# Designing a nanobody against a 2'-5' RNA ligase family protein

The target was a 2'-5' RNA ligase family protein from Nakamurella sp. A5-74.

Target sequence: MSLVGAIFPDADLTEVEQFRVQWDPLADSVAAHITIVFPFSEVNDLEALRTLSMEPFPVRFGTPSLWEGEYLFLTADVGDEHIVDLHRRSYGALQLPLPADFVPHMTIGRRPAGSEAKHMLARATGLVVEGWARSMTIYRRHLDGRRTFECTVGDGPSSAAGLRDRGLPSG

Starting nanobody, numbered sequentially along the chain: EVQLVESGGGLVQTGDSLRLSCAASGSIDGIESMAWFRQAPGKQRELVARVEFNGDTVYADFAKVRFTISRDTAKQTVYLQMSSLRPEDTAVYYCAVLNDWVKYWGQGTQVTVSS

Co-folded model of the target and the binder:
């Protein structure tokens, strides 16, 4: 079980979520988001993280890229320096070593089998997420795959809005 | 949390075969890829082979002919079948799981190939 700090941007996500339904296995579990700090646990200083300041800032994600040849990222065109700053401050607050290769991104897919990869990449061209980063949601990833809200950093609404009930049993 | 347990390493002779196993325990959120990396003394850790979420495989050039990665999804286990081993294959072999931009690592298993 681990904790995640992620921004669920205030943006029109219609087109990117339609893409994610087809290409991102996690689309039913969590809305499109920007991962800031992951993983961490309660043994880290969560209170220091909760008290970080975060002013809203504009973001634009419009550049597709394959990460490690497997994850399809949409990388930041606008807001990247604010995202990197929050990333650095979050790791500092948790007293964790800063990762060497962080790229501000939204994961929008996973590489499919065979010739489908070319089709996925062609469909990703022109996708844009443009809007505002207002707060960072801290949530817990459970061993059974559930994601539960922990708290919010910044002045945005405290809610589980970006976290989905994946695969709840009927009955 | 994900815990990765490797087994199957050891001391073998040039030309021998060896099968490494790695079992993942705990919850692996989403569909994951599983991989083997190795690190020889004085060198950086390098990819040996990866089995991706959809079953596709990726191999380093040195591994394409002699090594085979496979997995048992039901057991959350990945295997590395190594054949025609050479002294330059001597390394600590690490299991890895890729989840988004983060990799989880096992403790490693030593493979030593004597001439």
């Amino acid at each position: 079980m681990s904790l995640v700090g992620a921004i669920f941007p205030d943006a029109d996500l219609t087109e990117v979520e339609q893409f994610r339904v087809q290409w991102d296995p996690l689309a039913d579990s969590v809305a499109a988001h920007i991962t800031i700090v992951f993983p961490f646990s309660e043994v880290n200083d969560l209170e220091a993280l909760r008290t970080l300041s975060m002013e809203p800032f504009p973001v634009r994600f419009g550049t597709p890229s394959l990460w490690e040849g497997e994850y399809l990222f949409l990388t930041a065109d606008v807001g990247d320096e604010h995202i990197v700053d929050l990333h650095r401050r979050s790791y500092g607050a948790l007293q964790l070593p800063l990762p060497a290769d962080f790229v501000p991104h939204m994961t929008i897919g996973r590489r499919p089998a065979g010739s489908e990869a070319k089709h996925m990449l062609a469909r990703a061209t022109g996708l844009v997420v443009e809007g505002w980063a207002r707060s960072m949601t801290i949530y817990r990833r459970h061993l059974d795959g559930r994601r539960t809200f922990e708290c919010t950093v910044g002045d945005g609404p405290s809610s589980a809005a970006g976290l989905r009930d994946r695969g709840l049993p009927s009955g | 949390e994900v815990q990765l347990v490797e087994s199957g390493g050891g001391l073998v002779q040039t030309g021998d075969s060896l099968r490494l196993s790695c079992a993942a325990s705990g919850s692996i959120d989403g569909i994951e890829s599983m991989a083997w990396f190795r690190q020889a003394p004085g060198k950086q850790r390098e990819l040996v082979a990866r089995v991706e979420f959809n079953g596709d495989t990726v191999y380093a050039d040195f591994a394409k002919v002699r090594f085979t990665i496979s997995r048992d999804t039901a057991k959350q286990t990945v295997y590395l079948q190594m054949s025609s081993l050479r002294p330059e294959d001597t390394a600590v072999y690490y299991c890895a799981v890729l989840n988004d931009w983060v990799k989880y690592w096992g403790q490693g298993t030593q493979v030593t190939v004597s001439s």

Every structure and every verdict on binding here came from prediction, not measurement.

## Contacts of CDR2 and CDR3

Step 1 introduced D29N/F53Y/L98E, and the predicted consequence was greatly weakened binding. In the starting design, the first incumbent, Asp29 formed a salt bridge with target Arg141, Phe53 lay against target Pro25 and Arg110, and Leu98 against target Tyr71. The variant had no reliable pose, so the cost of burying a charge at position 98 remained a conjecture.

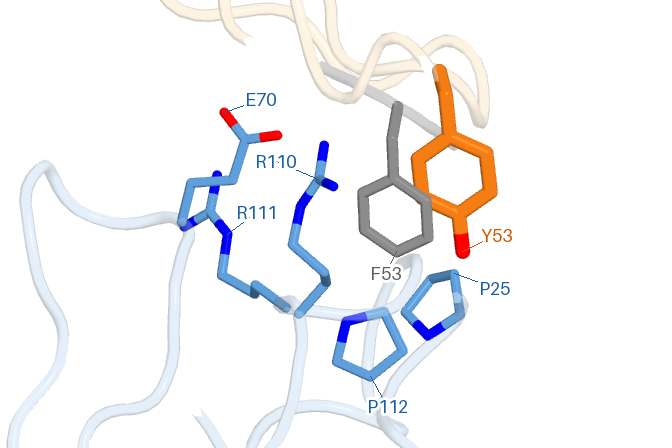
F53Y overlaid on the incumbent's pose near target Pro25 and Arg110, with the old side chain gray, the new one orange and target residues blue. These views use one predicted model apiece and draw its polar contacts as dashes; some don't hold up in repeat predictions, and the text doesn't count them.

In the N54S/L98F/Y104P variant of step 2, predicted recognition of the target was far poorer. Binder Asn54 had hydrogen-bonded to the backbone of target Arg111, and Tyr104 had grazed target Phe38. No dependable pose emerged, though proline may have distorted CDR3, or phenylalanine crowded target Tyr71.

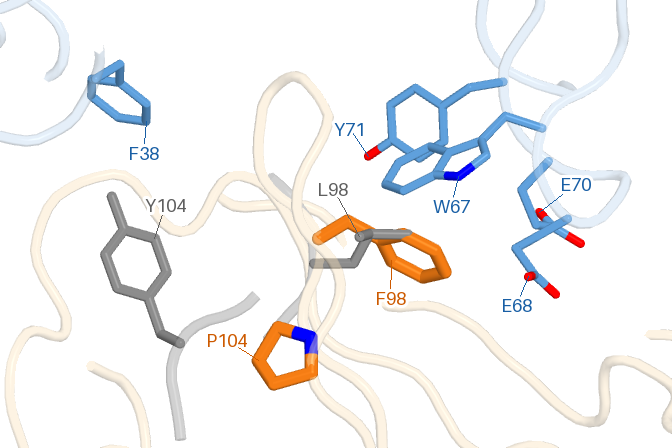
L98F and Y104P with target Phe38, Trp67 and Tyr71.

Step 3 swapped in E52D/N54M/W101F, and the nanobody ended up a much weaker predicted binder, with no settled pose. Its Glu52 had formed a salt bridge with target Arg111, and Trp101 had nestled among target Trp67, Pro99, Phe102 and His105. Both replacements were smaller and may have fallen short of these partners.

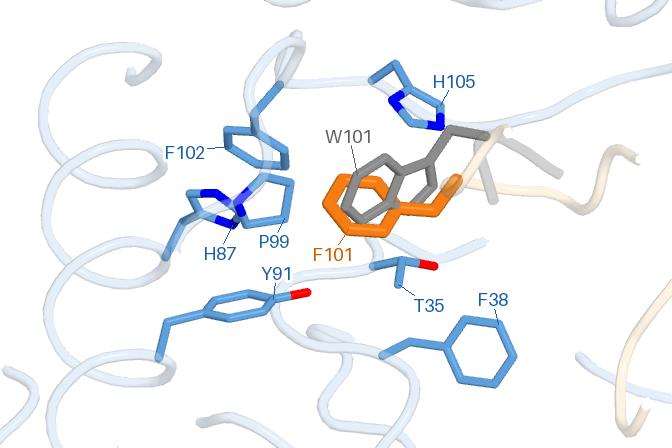
W101F with target Phe38, Pro99, Phe102 and His105.

## CDR1 and the neighboring loops

Per the model, I31F/D56R/K103R in step 4 probably impaired recognition. Binder Ile31 had rested on target Pro25, Asp56 had skirted the target loop around Ala113, and Lys103 had paired with target Glu68. Arginine could in principle keep that pairing, but without a trustworthy pose the loss went unexplained.

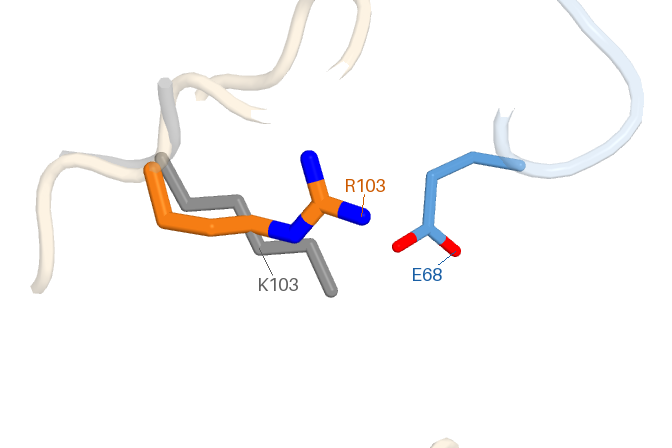
K103R overlaid on the incumbent's pose beside target Glu68.

In step 5, the effect of S33I/F53Y/V58I on predicted binding was negative, and the pose was uncertain. Binder Ser33 had hydrogen-bonded to target Glu70, which an isoleucine side chain cannot do, while Val58 had only brushed target Arg111. Tyr53 had now featured in two losses, neither of which isolated it.

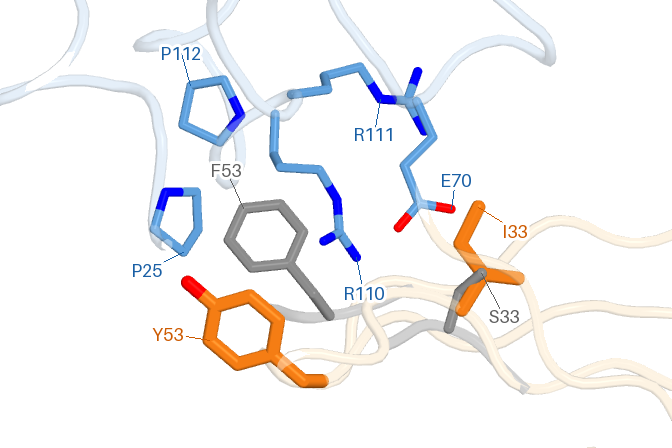
F53Y and S33I overlaid on the incumbent's pose near target Pro25, Glu70 and Arg110.

Variant G30D/I31N/N99G, assessed in step 6, showed a large loss in predicted affinity and no convincing pose. Binder Gly30 and Asn99 had made little contact, whereas Ile31 had both touched target Pro25 and bonded through its backbone to target Arg110. Moving glycines within the loops might have changed their shapes.

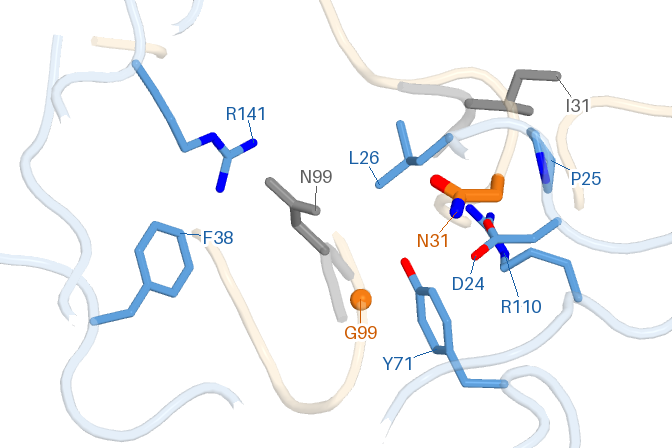
I31N and N99G overlaid on the incumbent's pose near target Pro25, Phe38 and Tyr71.

Step 7 made the single mutation G26T, and the predicted consequence was sharply weakened binding, without a reliable pose. Binder Gly26 had merely skimmed target Leu143, so lost contacts explained little. CDR1 may have needed a backbone conformation that glycine adopts easily and branched threonine resists. The starting design remained the incumbent.

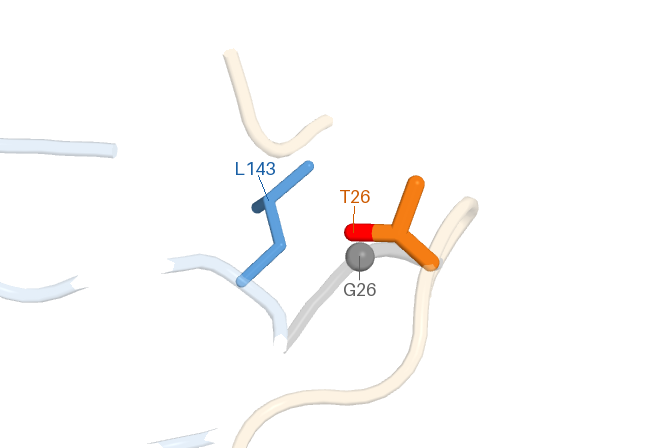
G26T overlaid on the incumbent's pose beside target Leu143.

## The CDR3 tip and the target's aromatic patch

In the S33T/Y59L/V102F variant of step 8, predicted recognition was better, and it became the incumbent. Binder Thr33 kept a hydroxyl, now bonded to target Arg110 instead of Glu70. Position 59 stayed clear of the target, and the binder's new Phe102 lightly touched target Phe38, Pro39 and Trp67, where valine had pressed on Phe38.

Binder Trp101 also gained a hydrogen bond to target Tyr91, and Arg50 one to the backbone of target Arg111. The benefit may have come from reseating the loops, but no single mutation could be credited.

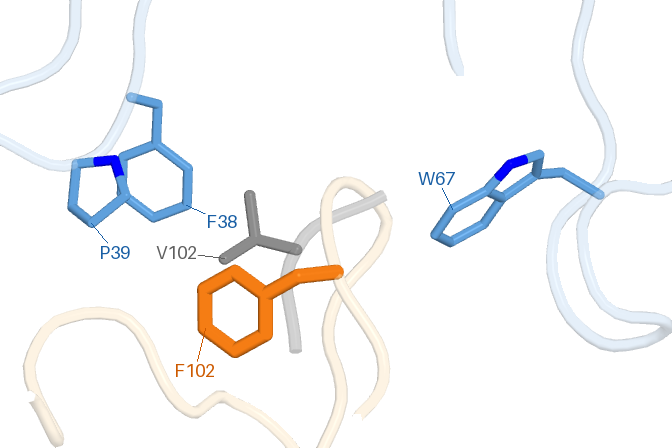
V102F with target Phe38, Pro39 and Trp67.

With N54D/D100Y/W101F swapped in at step 9, the nanobody ended up a weaker predicted binder. Its Tyr100 still lay against target Tyr71 but lost the aspartate's hydrogen bond to target Thr107. Phe101, lacking the indole NH, made neither of tryptophan's hydrogen bonds, to target Tyr91 and the Phe38 backbone, and no longer reached target Ile36, His87 or His105. These losses probably mattered more than binder Asp54, which only grazed target Leu143.

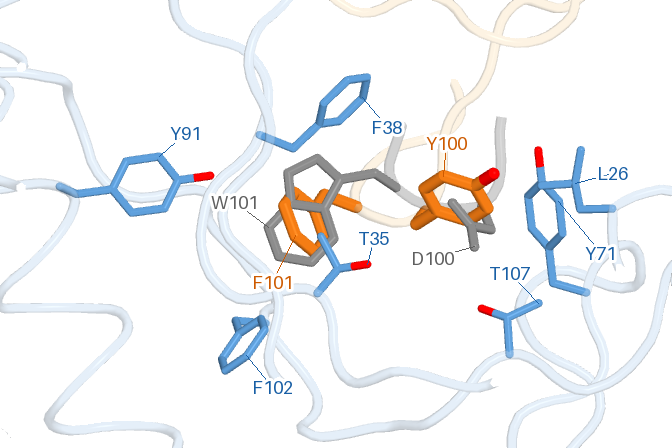
W101F and D100Y with target Thr35, Phe38, Tyr71, Tyr91 and Thr107.

## CDR1 and the target's N-terminus

Per the model, S27G in step 10 probably enhanced recognition, and it was carried forward. Neither residue touched the target steadily. Binder Arg50 actually lost contacts with target Arg110 and Arg111, and Leu98 with target Glu70, so the contacts did not explain the gain. Glycine may have relaxed the CDR1 backbone.

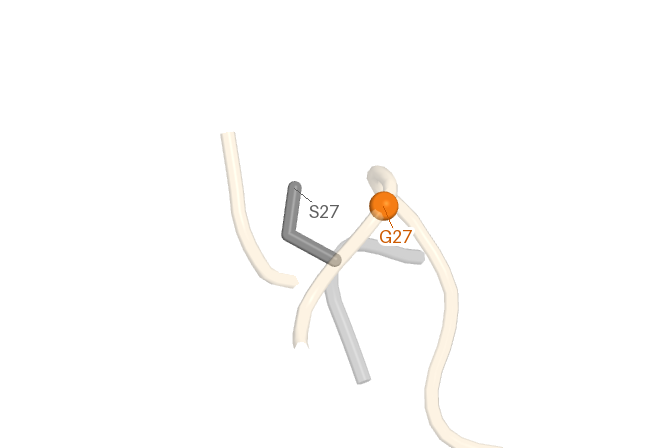
S27G, with no target residue close enough to be drawn.

In step 11, the effect of D29S/E32Q/F53S on predicted binding was positive, giving a new incumbent. Binder Asp29, by now lying against target Met1 and Ser2, became a serine that hydrogen-bonded to Ser2 and the Arg141 backbone and touched target Leu143. Binder Gln32 bonded to target Tyr71 and leaned on Arg110, where glutamate had made only glancing contacts.

Binder Ser53 gave up phenylalanine's contacts with target Leu143 and Gly145, but framework Gln76 reached Leu143, and Gly27 formed a backbone hydrogen bond with target Met1. Neutral polar groups apparently suited this surface, although the three mutations were not separated.

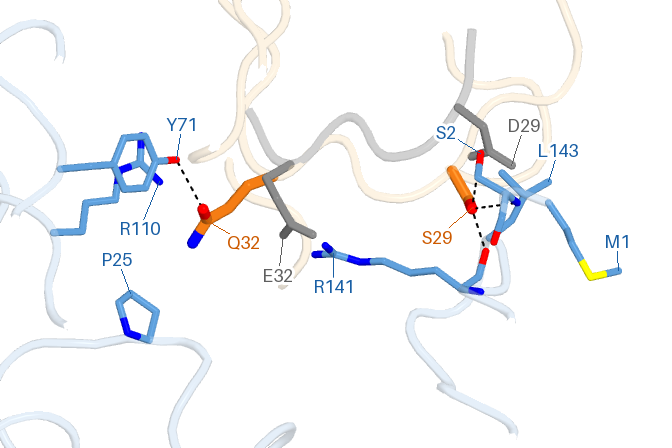
D29S and E32Q with target Met1, Ser2, Tyr71, Arg110 and Arg141.

Variant I28E/N99K/D100W, assessed in step 12, showed a large loss in predicted affinity and bound in a different pose. Binder Glu28 lost isoleucine's contact with target Pro39, and Lys99 found no steady partner. Trp100 lay on target Phe149, away from Tyr71 and Thr107. Like tyrosine earlier, it may have been too bulky for the aspartate's site.

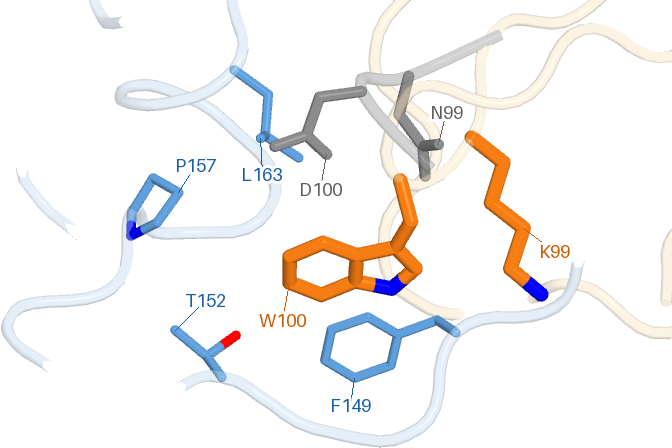
D100W and N99K, with the old binder laid onto the new pose, near target Phe149 and Thr152.

Step 13 introduced G27V/I28L/G30E, and the predicted consequence was greatly weakened binding. Binder Glu30 gained a salt bridge with target Arg141, and Val27 replaced Ile28 against target Pro39. However, the backbone bond from position 27 to target Met1 vanished, as did binder Ser29's backbone-mediated bonds with target Ser2. The new charge pair apparently could not offset a rearranged CDR1.

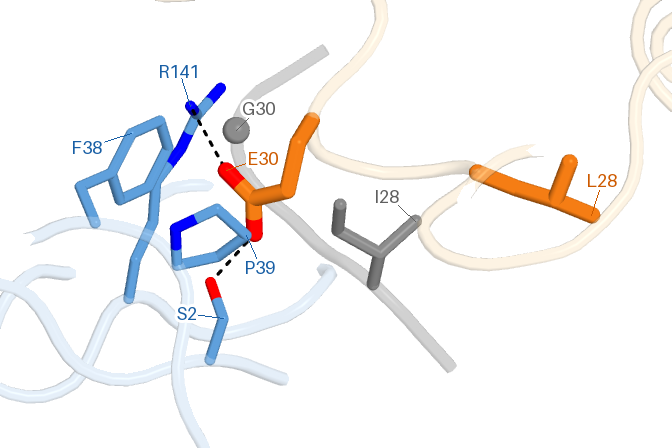
G30E and I28L with target Ser2, Phe38, Pro39 and Arg141.

## CDR3 beside target Tyr71

In the N99F/D100W/W101M variant of step 14, predicted recognition was far poorer, and no credible pose was found. The mutations removed both the binder carboxylate that had bonded to target Thr107 and the indole seated among target Phe38, His87 and His105. Flexible methionine was probably a poor substitute for that broad ring.

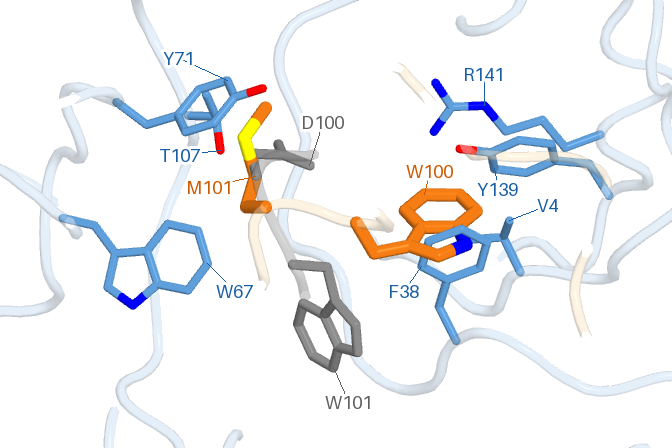
W101M and D100W overlaid on the incumbent's pose near target Phe38, Tyr71 and Thr107.

With E52M/L98F/N99P swapped in at step 15, the nanobody ended up a much weaker predicted binder, again lacking a dependable pose. Methionine could not keep binder Glu52's salt bridge, now with target Arg110. Binder Leu98 and Asn99 had touched the target only lightly, but replacing them may have bent CDR3.

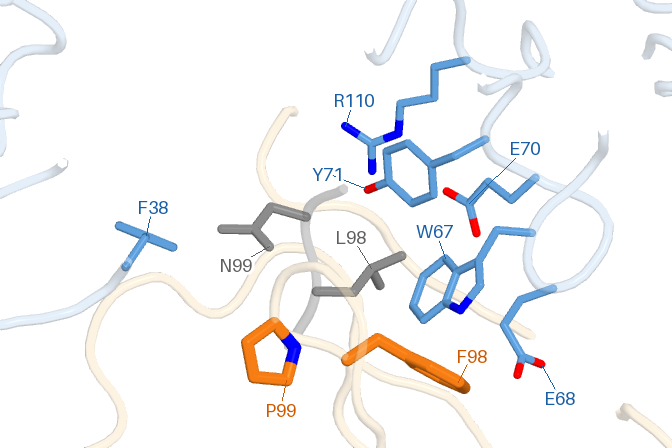
L98F and N99P with target Trp67, Glu70, Tyr71 and Arg110.

## What this target wants from a binder

The best design came from step 11 and carried S27G/D29S/E32Q/S33T/F53S/Y59L/V102F. Its interface was modelled with confidence, and its predicted binding far exceeded that of the starting design.

Final sequence: EVQLVESGGGLVQTGDSLRLSCAASGGISGIQTMAWFRQAPGKQRELVARVESNGDTVLADFAKVRFTISRDTAKQTVYLQMSSLRPEDTAVYYCAVLNDWFKYWGQGTQVTVSS

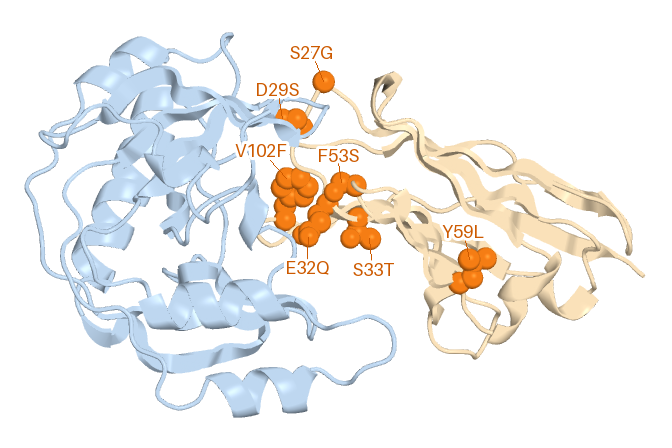
The final complex, with the target pale blue, the binder pale orange and side chains that differ from the start as orange spheres.

In the binder's CDR3, the predictions favored Trp101 in the pocket lined by target Thr35, Ile36, Phe38, His87, Phe102 and His105. Beside it they favored a small hydrogen-bond acceptor, Asp100, for target Thr107, and accepted phenylalanine at 102 against target Phe38 and Pro39.

In CDR1 they favored glycines at 26 and 27, the only preferences tested singly. The best design also set hydrophobic Ile28 on target Pro39 and neutral polar Ser29, Gln32 and Thr33 against target Ser2, Tyr71 and Arg110. In CDR2, Arg50 and Glu52 complemented the charges of target Glu70 and Arg110.

The predictions argued against threonine at binder position 26 and, less directly because mutations came in groups, against aromatics at 100, smaller residues at 101, acids at 30 and the replacements tried at 28, 31, 52, 54, 98 and 99. Even residues that hardly touched the target deserved caution, since they probably shaped the loops that did.